Designing a minibinder for a DUF3224 protein

The target is a DUF3224 domain-containing protein from Glaciecola sp., and the sequence used here may be just one domain of it. Its binding site consists mostly of beta strands, with a few loop residues alongside. All structures and outcomes below come from a structure prediction model, not from measurement, and real binding may differ.

Target sequence: MNEFTITGWDESTHKEQDNIKLSHASVTQSYVGILEGAAEISYQMVYTDKTKASYIGTERFEGTIDGRVGSVMFVHRGTYANGKVTSNFEVVPDTGTGELKGILGKGKFASGESQSVSYTFDYDL

Starting binder, 64 residues: HETVKIEPVIVDGEKLVRLRHRKDGITRIFRFNLDGENVSPLDDPDLIARYRFVILIIVEAMKR

Folding the sequences together gives this model.
């Protein structure tokens, strides 16, 4: 089962004008499944109302991918609306370390009514 | 200037999720139990709705 959980969320607003809010979130996450380990993520969030946002982010994952030990960077692009998240992410080329050196890949996650978030990740080594 | 910090906490042996909101020098603390329910004396439905996804994901992590 491929899931992640949030272990910390720290957000600050940079600017707010005409109900549009730009903020930065520093987030920590934990992964189980194909990815096993922890990550630190930096999101830039654009809120267009109280419950809707678009975001981009960079993530540093450290742990194992299919049992291979290392670290890797991802970039994220996604949306949040009315309690639901939809996101795409991909490996930043040349950021894999250790047994992950040379990794490329893409993934997705979307939340439904569940409290955990399922992800997919398709990679090539 | 506005900040929000959301994290797991343990208060008197009870696992909770704490949301700390700070704006214009005023700090408000909201606490949520493992059912995702606000158990603080404060309420702010719009703020809670904005971070409901984050609150519930952290609740799920604490159940494990």

At the start, the binder's first strand pairs with the target through backbone hydrogen bonds to Trp9, Glu11 and Thr13. The binder's helix lies across a surface that includes the target's Ile6, Tyr47, Tyr80, Val85 and Val117. Each design is made from, and compared with, the best one so far, called the template.

1. What happens when V59I lengthens a side chain in the binder's helix? Prediction: The design is about as likely to bind as the template, which stays. Neither valine nor isoleucine keeps steady contact with the target here, so the extra carbon probably has little to act on. Elsewhere, the salt bridge from binder Arg64 to target Glu3 disappears.

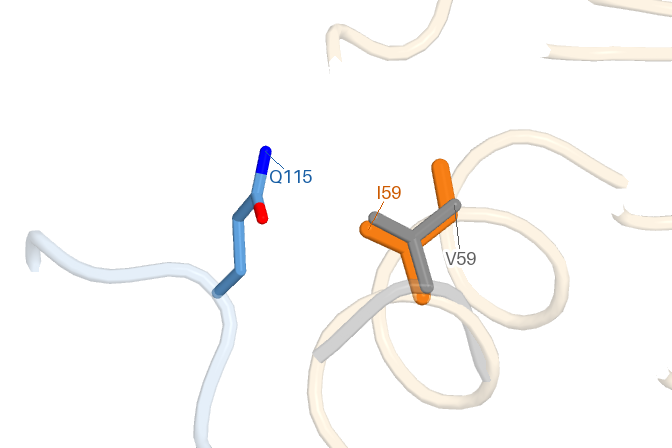
V59I near the target's Gln115, with the old side chain in gray, the new one in orange and target residues in blue. Throughout, dashed lines are the polar contacts of just the one model drawn; the text follows the consensus of the predictions, so the two can differ.

2. How does E2A, which removes a charge from the binder's first strand, affect binding? Prediction: The model sees no real difference, and the template stays. Binder Glu2 forms a salt bridge with target Lys21 but also sits near the like-charged target Glu16. Alanine gives up both the attraction and the repulsion, which may cancel, and keeps the backbone hydrogen bond to target Thr13.

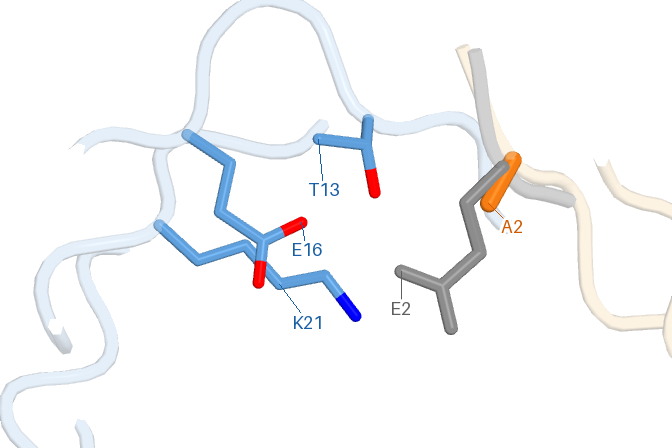
E2A with the target's Thr13, Glu16 and Lys21.

3. What follows from A49G, which takes a methyl group off the binder's helix? Prediction: Binding is about equally likely, so the edit is not kept. This position hydrogen-bonds to target Tyr80 through its backbone, which glycine does as well as alanine. The neighboring binder Arg50 loses its hydrogen bond to the backbone of target Lys50, at no evident cost.

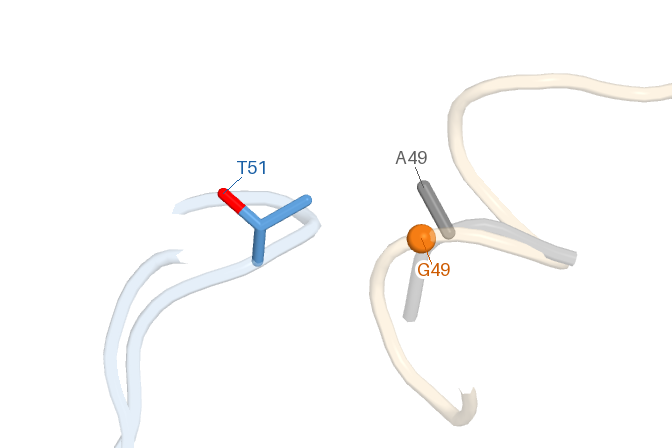
A49G beside the target's Thr51.

4. How does the binder fare with V4M in its first strand, L56S in its helix and R64A at its end? Prediction: Together they leave the chance of binding much as it was, and none is kept. Binder Met4 retains valine's backbone pairing with target Glu11. Binder Ser56 only grazes target Gln115, where leucine packed, and binder Ala64 cannot form the salt bridge to target Glu3. Those contacts look dispensable, although effects could offset each other, and binder Glu2 does gain a hydrogen bond to target Thr13.

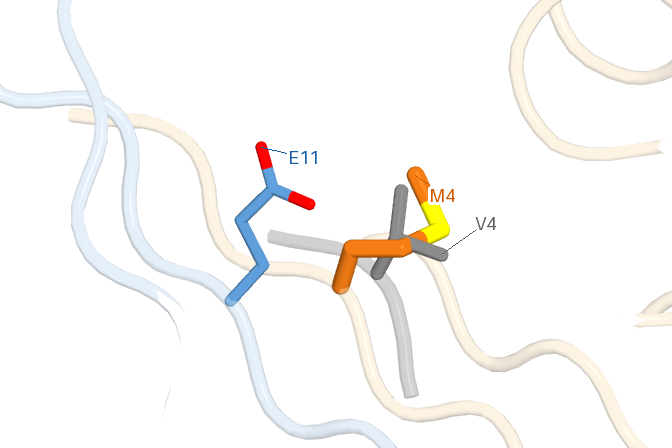
V4M next to the target's Glu11.

5. What does Y51T do, exchanging one hydroxyl-bearing side chain for another in the helix? Prediction: This design is less likely to bind, and the template stays. Binder Tyr51 packs against target Glu11 and hydrogen-bonds to it, whereas threonine makes no lasting contact, probably because it is too short. Other helix contacts go too, including that of binder Phe53 with target Ser111.

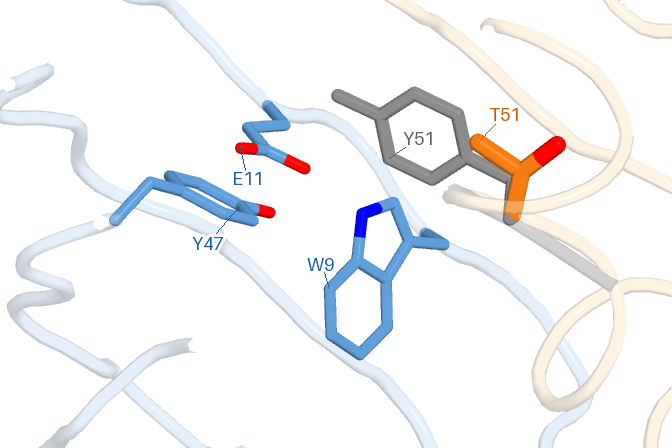
Y51T with the target's Trp9, Glu11 and Tyr47.

6. What if V54D puts an acidic side chain into the helix? Prediction: By the model, binding becomes less likely, so Val54 remains. That binder valine rests on the target's Ile6 and Trp9, both hydrophobic. With aspartate the model finds no reliable placement for the binder, so there are no new contacts to read. A plausible cause is the cost of taking a charge out of water and pressing it against nonpolar groups.

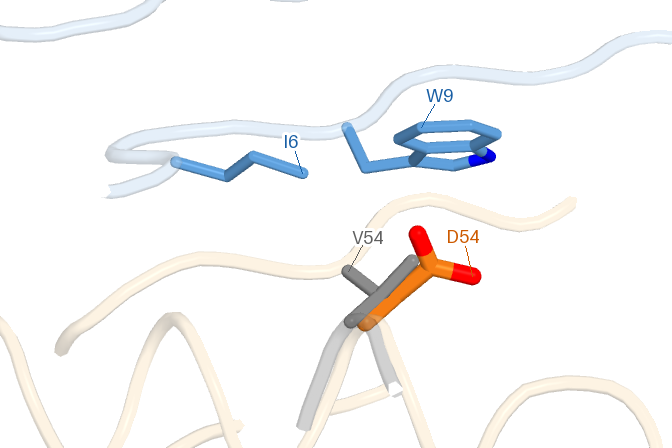
V54D with the target's Ile6 and Trp9.

7. Where does R50L lead, replacing a charged helix residue with a hydrophobic one? Prediction: The design is more likely to bind and becomes the template. Binder Arg50 packs on the target's Tyr47 and Lys50 and hydrogen-bonds to that lysine's backbone, but it lies near the positive target Lys21. Leucine drops the lysine contacts while keeping the Tyr47 packing and the backbone hydrogen bond to target Tyr80. A compact, uncharged side chain may suit this spot in this template.

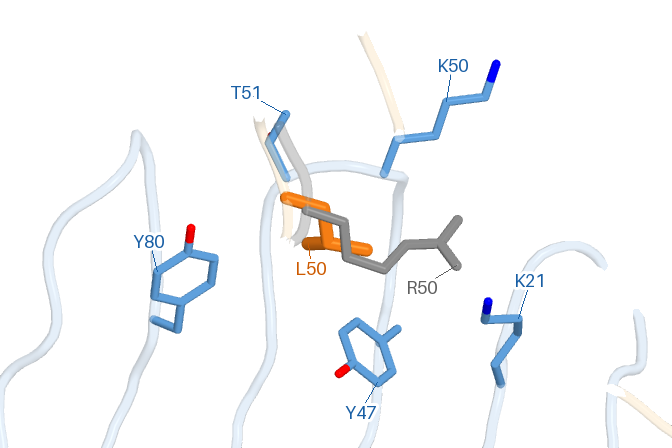
R50L among the target's Lys21, Tyr47, Lys50, Thr51 and Tyr80.

8. What comes of Y51R, which sets a positive charge near the target's Glu11? Prediction: Binding is far less likely, and the edit is dropped. Binder Arg51 does form a salt bridge with that glutamate, but tyrosine's packing is lost, and binder Phe53 trades contact with target Ser111 for target Trp9. Taken with design 5, this suggests that the ring's fit matters and that opposite charges alone cannot replace it.

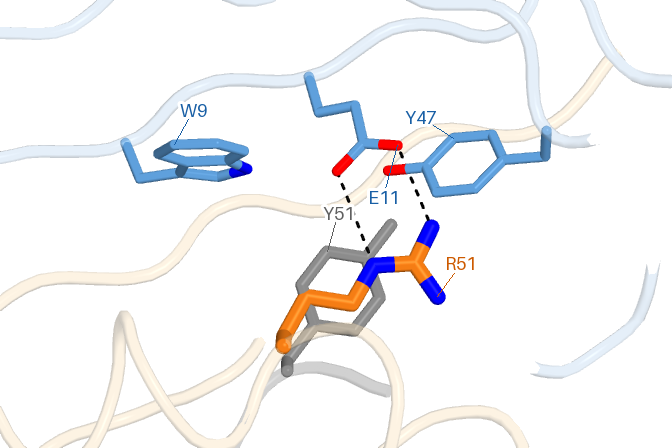
Y51R with the target's Trp9, Glu11 and Tyr47.

9. How do three helix edits, L50R, I57N and V59I, act together? Prediction: The model finds this design more likely to bind, and all three pass into the template. Binder Arg50 returns, along with its closeness to target Lys21, and binder Ile59 just brushes target Gln115. Binder Asn57 keeps isoleucine's packing on target Thr5 and Ile6, gives up target Val117, and adds hydrogen bonds to the backbones of target Ile6 and Gln115. An amide suits exposed backbone because it can both donate and accept hydrogen bonds. That is a plausible contribution, but I57N is never tested alone, so the gain belongs to the combination.

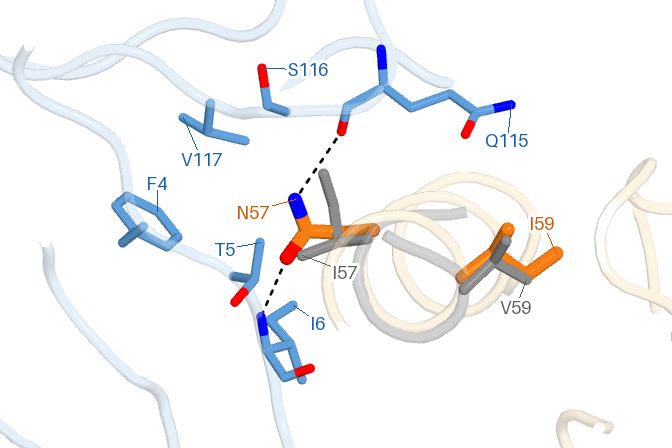
I57N and V59I with the target's Phe4, Thr5, Ile6, Gln115, Ser116 and Val117.

10. What is the effect of R52F, N57E and A61P, all in the helix? Prediction: The design is much less likely to bind, so the template stands. Binder Phe52 loses arginine's faint contact with target Tyr80. Binder Glu57 packs on target Ile6 and Val117 but lacks asparagine's hydrogen bonds to the backbone. Binder Pro61 still touches target Thr5, as alanine did, though proline tends to disrupt helices. The charge, the proline or both could be responsible, and this design cannot separate the edits.

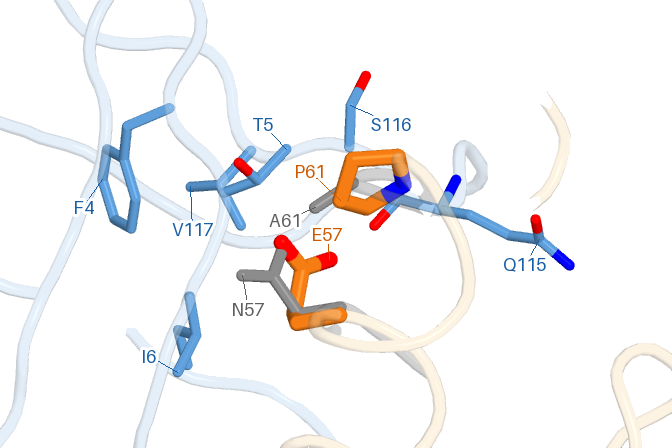
N57E and A61P with the target's Phe4, Thr5, Ile6, Gln115, Ser116 and Val117.

11. What does a large aromatic ring do when R50W places it in the helix? Prediction: The likelihood of binding hardly moves, and Arg50 stays. Binder Trp50 hydrogen-bonds to target Tyr47 and packs against it, Tyr80 and the target's stretch from Lys50 to Ala53. Farther along, binder Glu60 and Ala61 lose contact with target Ser116 and Thr5, respectively. Broader local contact brings no net gain, and since tryptophan is uncharged too, removing the charge at this position is evidently not enough in itself.

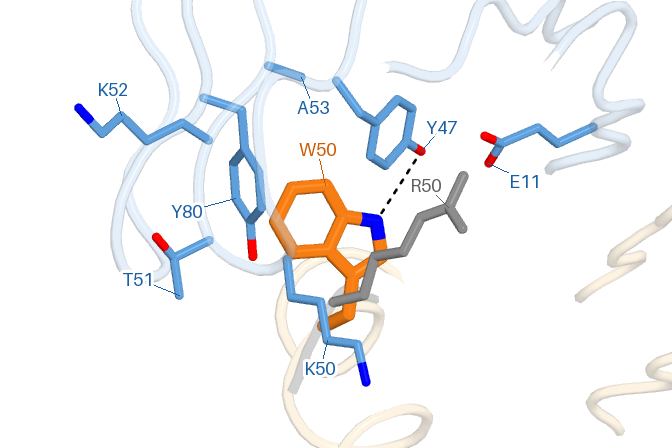
R50W among the target's Glu11, Tyr47, Lys50, Thr51, Lys52, Ala53 and Tyr80.

12. How does the binder's first strand respond to E2Y? Prediction: The design is neither more nor less likely to bind, and it is set aside. Binder Tyr2 keeps the backbone bond to target Thr13 and adds packing on it, while losing glutamate's interactions with target Lys21 and Glu16. As in design 2, the backbone pairing seems to matter more than the side chain.

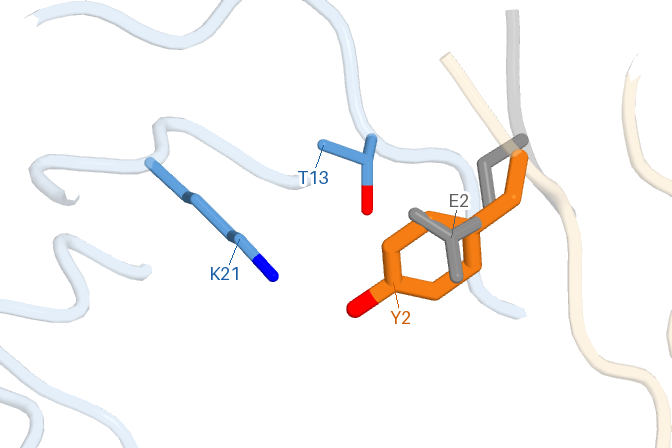
E2Y with the target's Thr13 and Lys21.

13. What changes when P8A replaces a proline in the binder's first strand? Prediction: Binding is more likely by the model, and this design becomes the template. Binder Pro8 only skims target Thr7, and alanine has no steady contact. Binder Ile58 now packs on target Thr7, while binder Asn57 loses its bond to target Gln115, and binder Glu60 and Ala61 lose some packing. These contacts do not explain the gain. Alanine restores the backbone NH that proline lacks, which may help the strand settle.

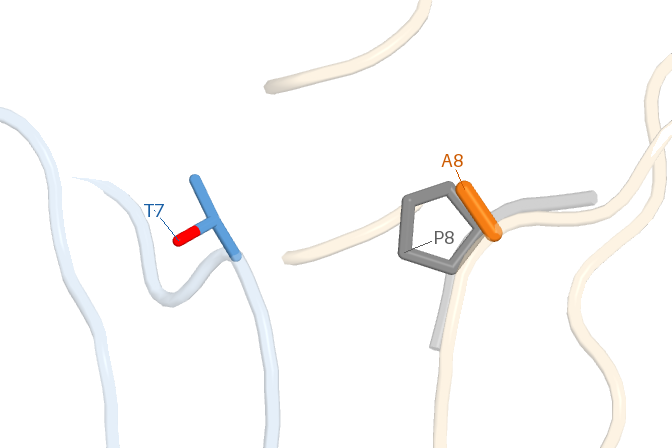
P8A near the target's Thr7.

14. What results from I6W in the strand, combined with R50Y and L56H in the helix? Prediction: This design is far less likely to bind, and no edit is kept. In the template, binder Ile6 pairs with and packs on target Trp9, binder Arg50 lies on target Tyr47, and binder Leu56 rests on target Gln115. The model cannot place the edited binder with confidence. The added rings might crowd the interface, but no single one can be blamed.

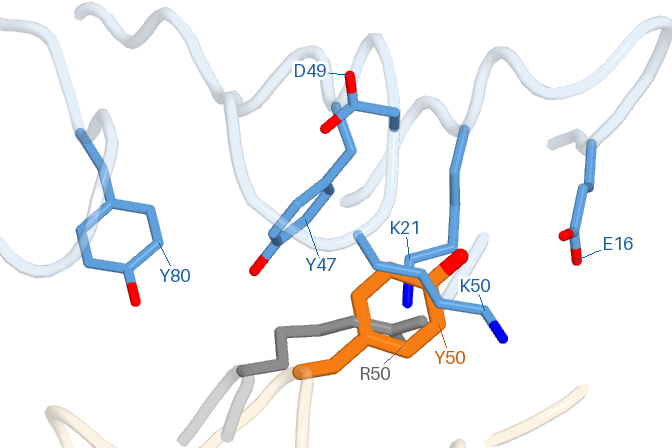
R50Y with the target's Glu16, Lys21, Tyr47, Asp49, Lys50 and Tyr80.

15. How does the helix take R50Y, F53W and N57T together? Prediction: The chance of binding falls sharply, and the template is unchanged. Binder Tyr50 hydrogen-bonds to target Tyr47 and adds packing on target Lys50 and Tyr80. Binder Trp53 keeps phenylalanine's contacts with target Ile6 and Val85 but exchanges Ser111 and Val117 for Trp9 and Tyr80. Binder Thr57 retains asparagine's bond to the backbone of target Ile6, and binder Ile58 leaves target Thr7. The larger ring at position 53 may fit poorly, though R50Y is also shared with design 14 and the cause remains open.

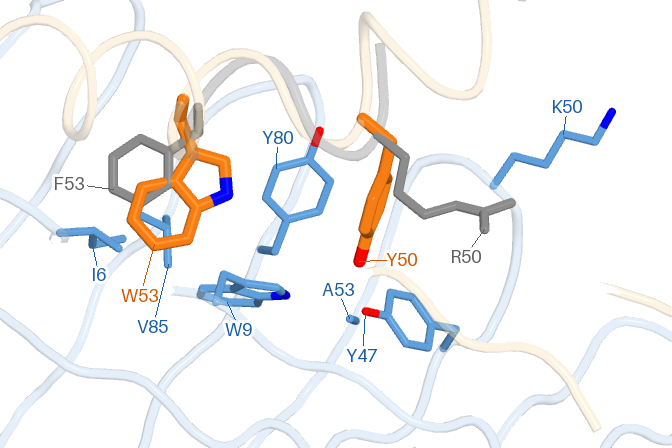
F53W and R50Y with the target's Ile6, Trp9, Tyr47, Lys50, Ala53, Tyr80 and Val85.

16. What does L16M do in the binder's second strand? Prediction: By the model, binding is about as likely as before, and Leu16 stays. Neither side chain is in steady contact with the target, and both are hydrophobic and similar in size, which probably explains the lack of effect.

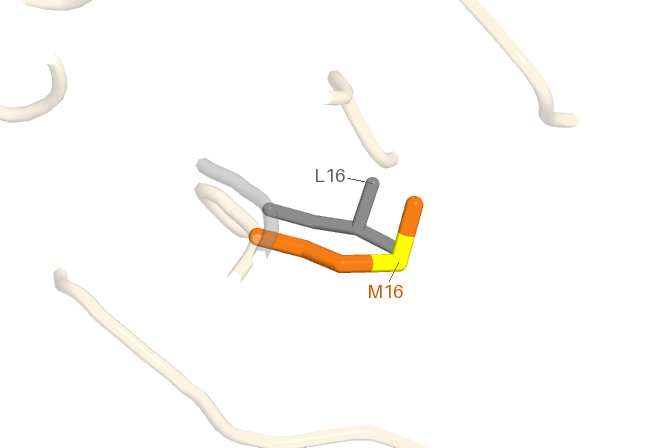
L16M, with no target residue close enough to be drawn.

The best design overall is design 13, which differs from the start by P8A, I57N and V59I. It is predicted to be far more likely to bind than the starting binder, and the model is confident of its interface.

Final binder: HETVKIEAVIVDGEKLVRLRHRKDGITRIFRFNLDGENVSPLDDPDLIARYRFVILNIIEAMKR

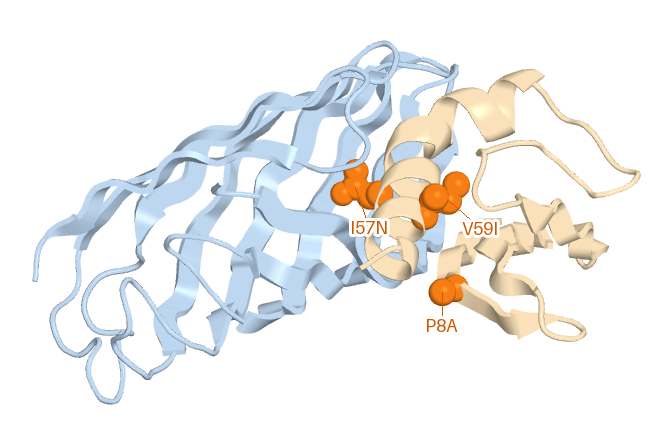
The whole final complex, with the target in pale blue, the binder in pale orange and the side chains that differ from the start as orange spheres.

For this target, the predictions favor a binder strand whose positions 2, 4 and 6 pair with the backbone of target Thr13, Glu11 and Trp9. The side chain at binder position 2 can vary, and alanine is preferred to proline at position 8. On the helix, they favor tyrosine at position 51 against target Glu11, and a small hydrophobic residue at position 54 against target Ile6 and Trp9. The best design also holds binder Phe53 against target Ile6, Val85, Ser111 and Val117, and binder Asn57 bonded to the backbone of target Ile6, although neither position is tested alone. Binder position 50, beside target Tyr47, accepts arginine, leucine or tryptophan, with leucine helping in an earlier template.

The predictions argue against threonine or arginine at binder position 51 and aspartate at position 54. They also disfavor, as combinations, several new rings at the interface at once, and glutamate at position 57 together with phenylalanine at 52 and proline at 61. An added salt bridge or wider packing does not by itself make predicted binding more likely.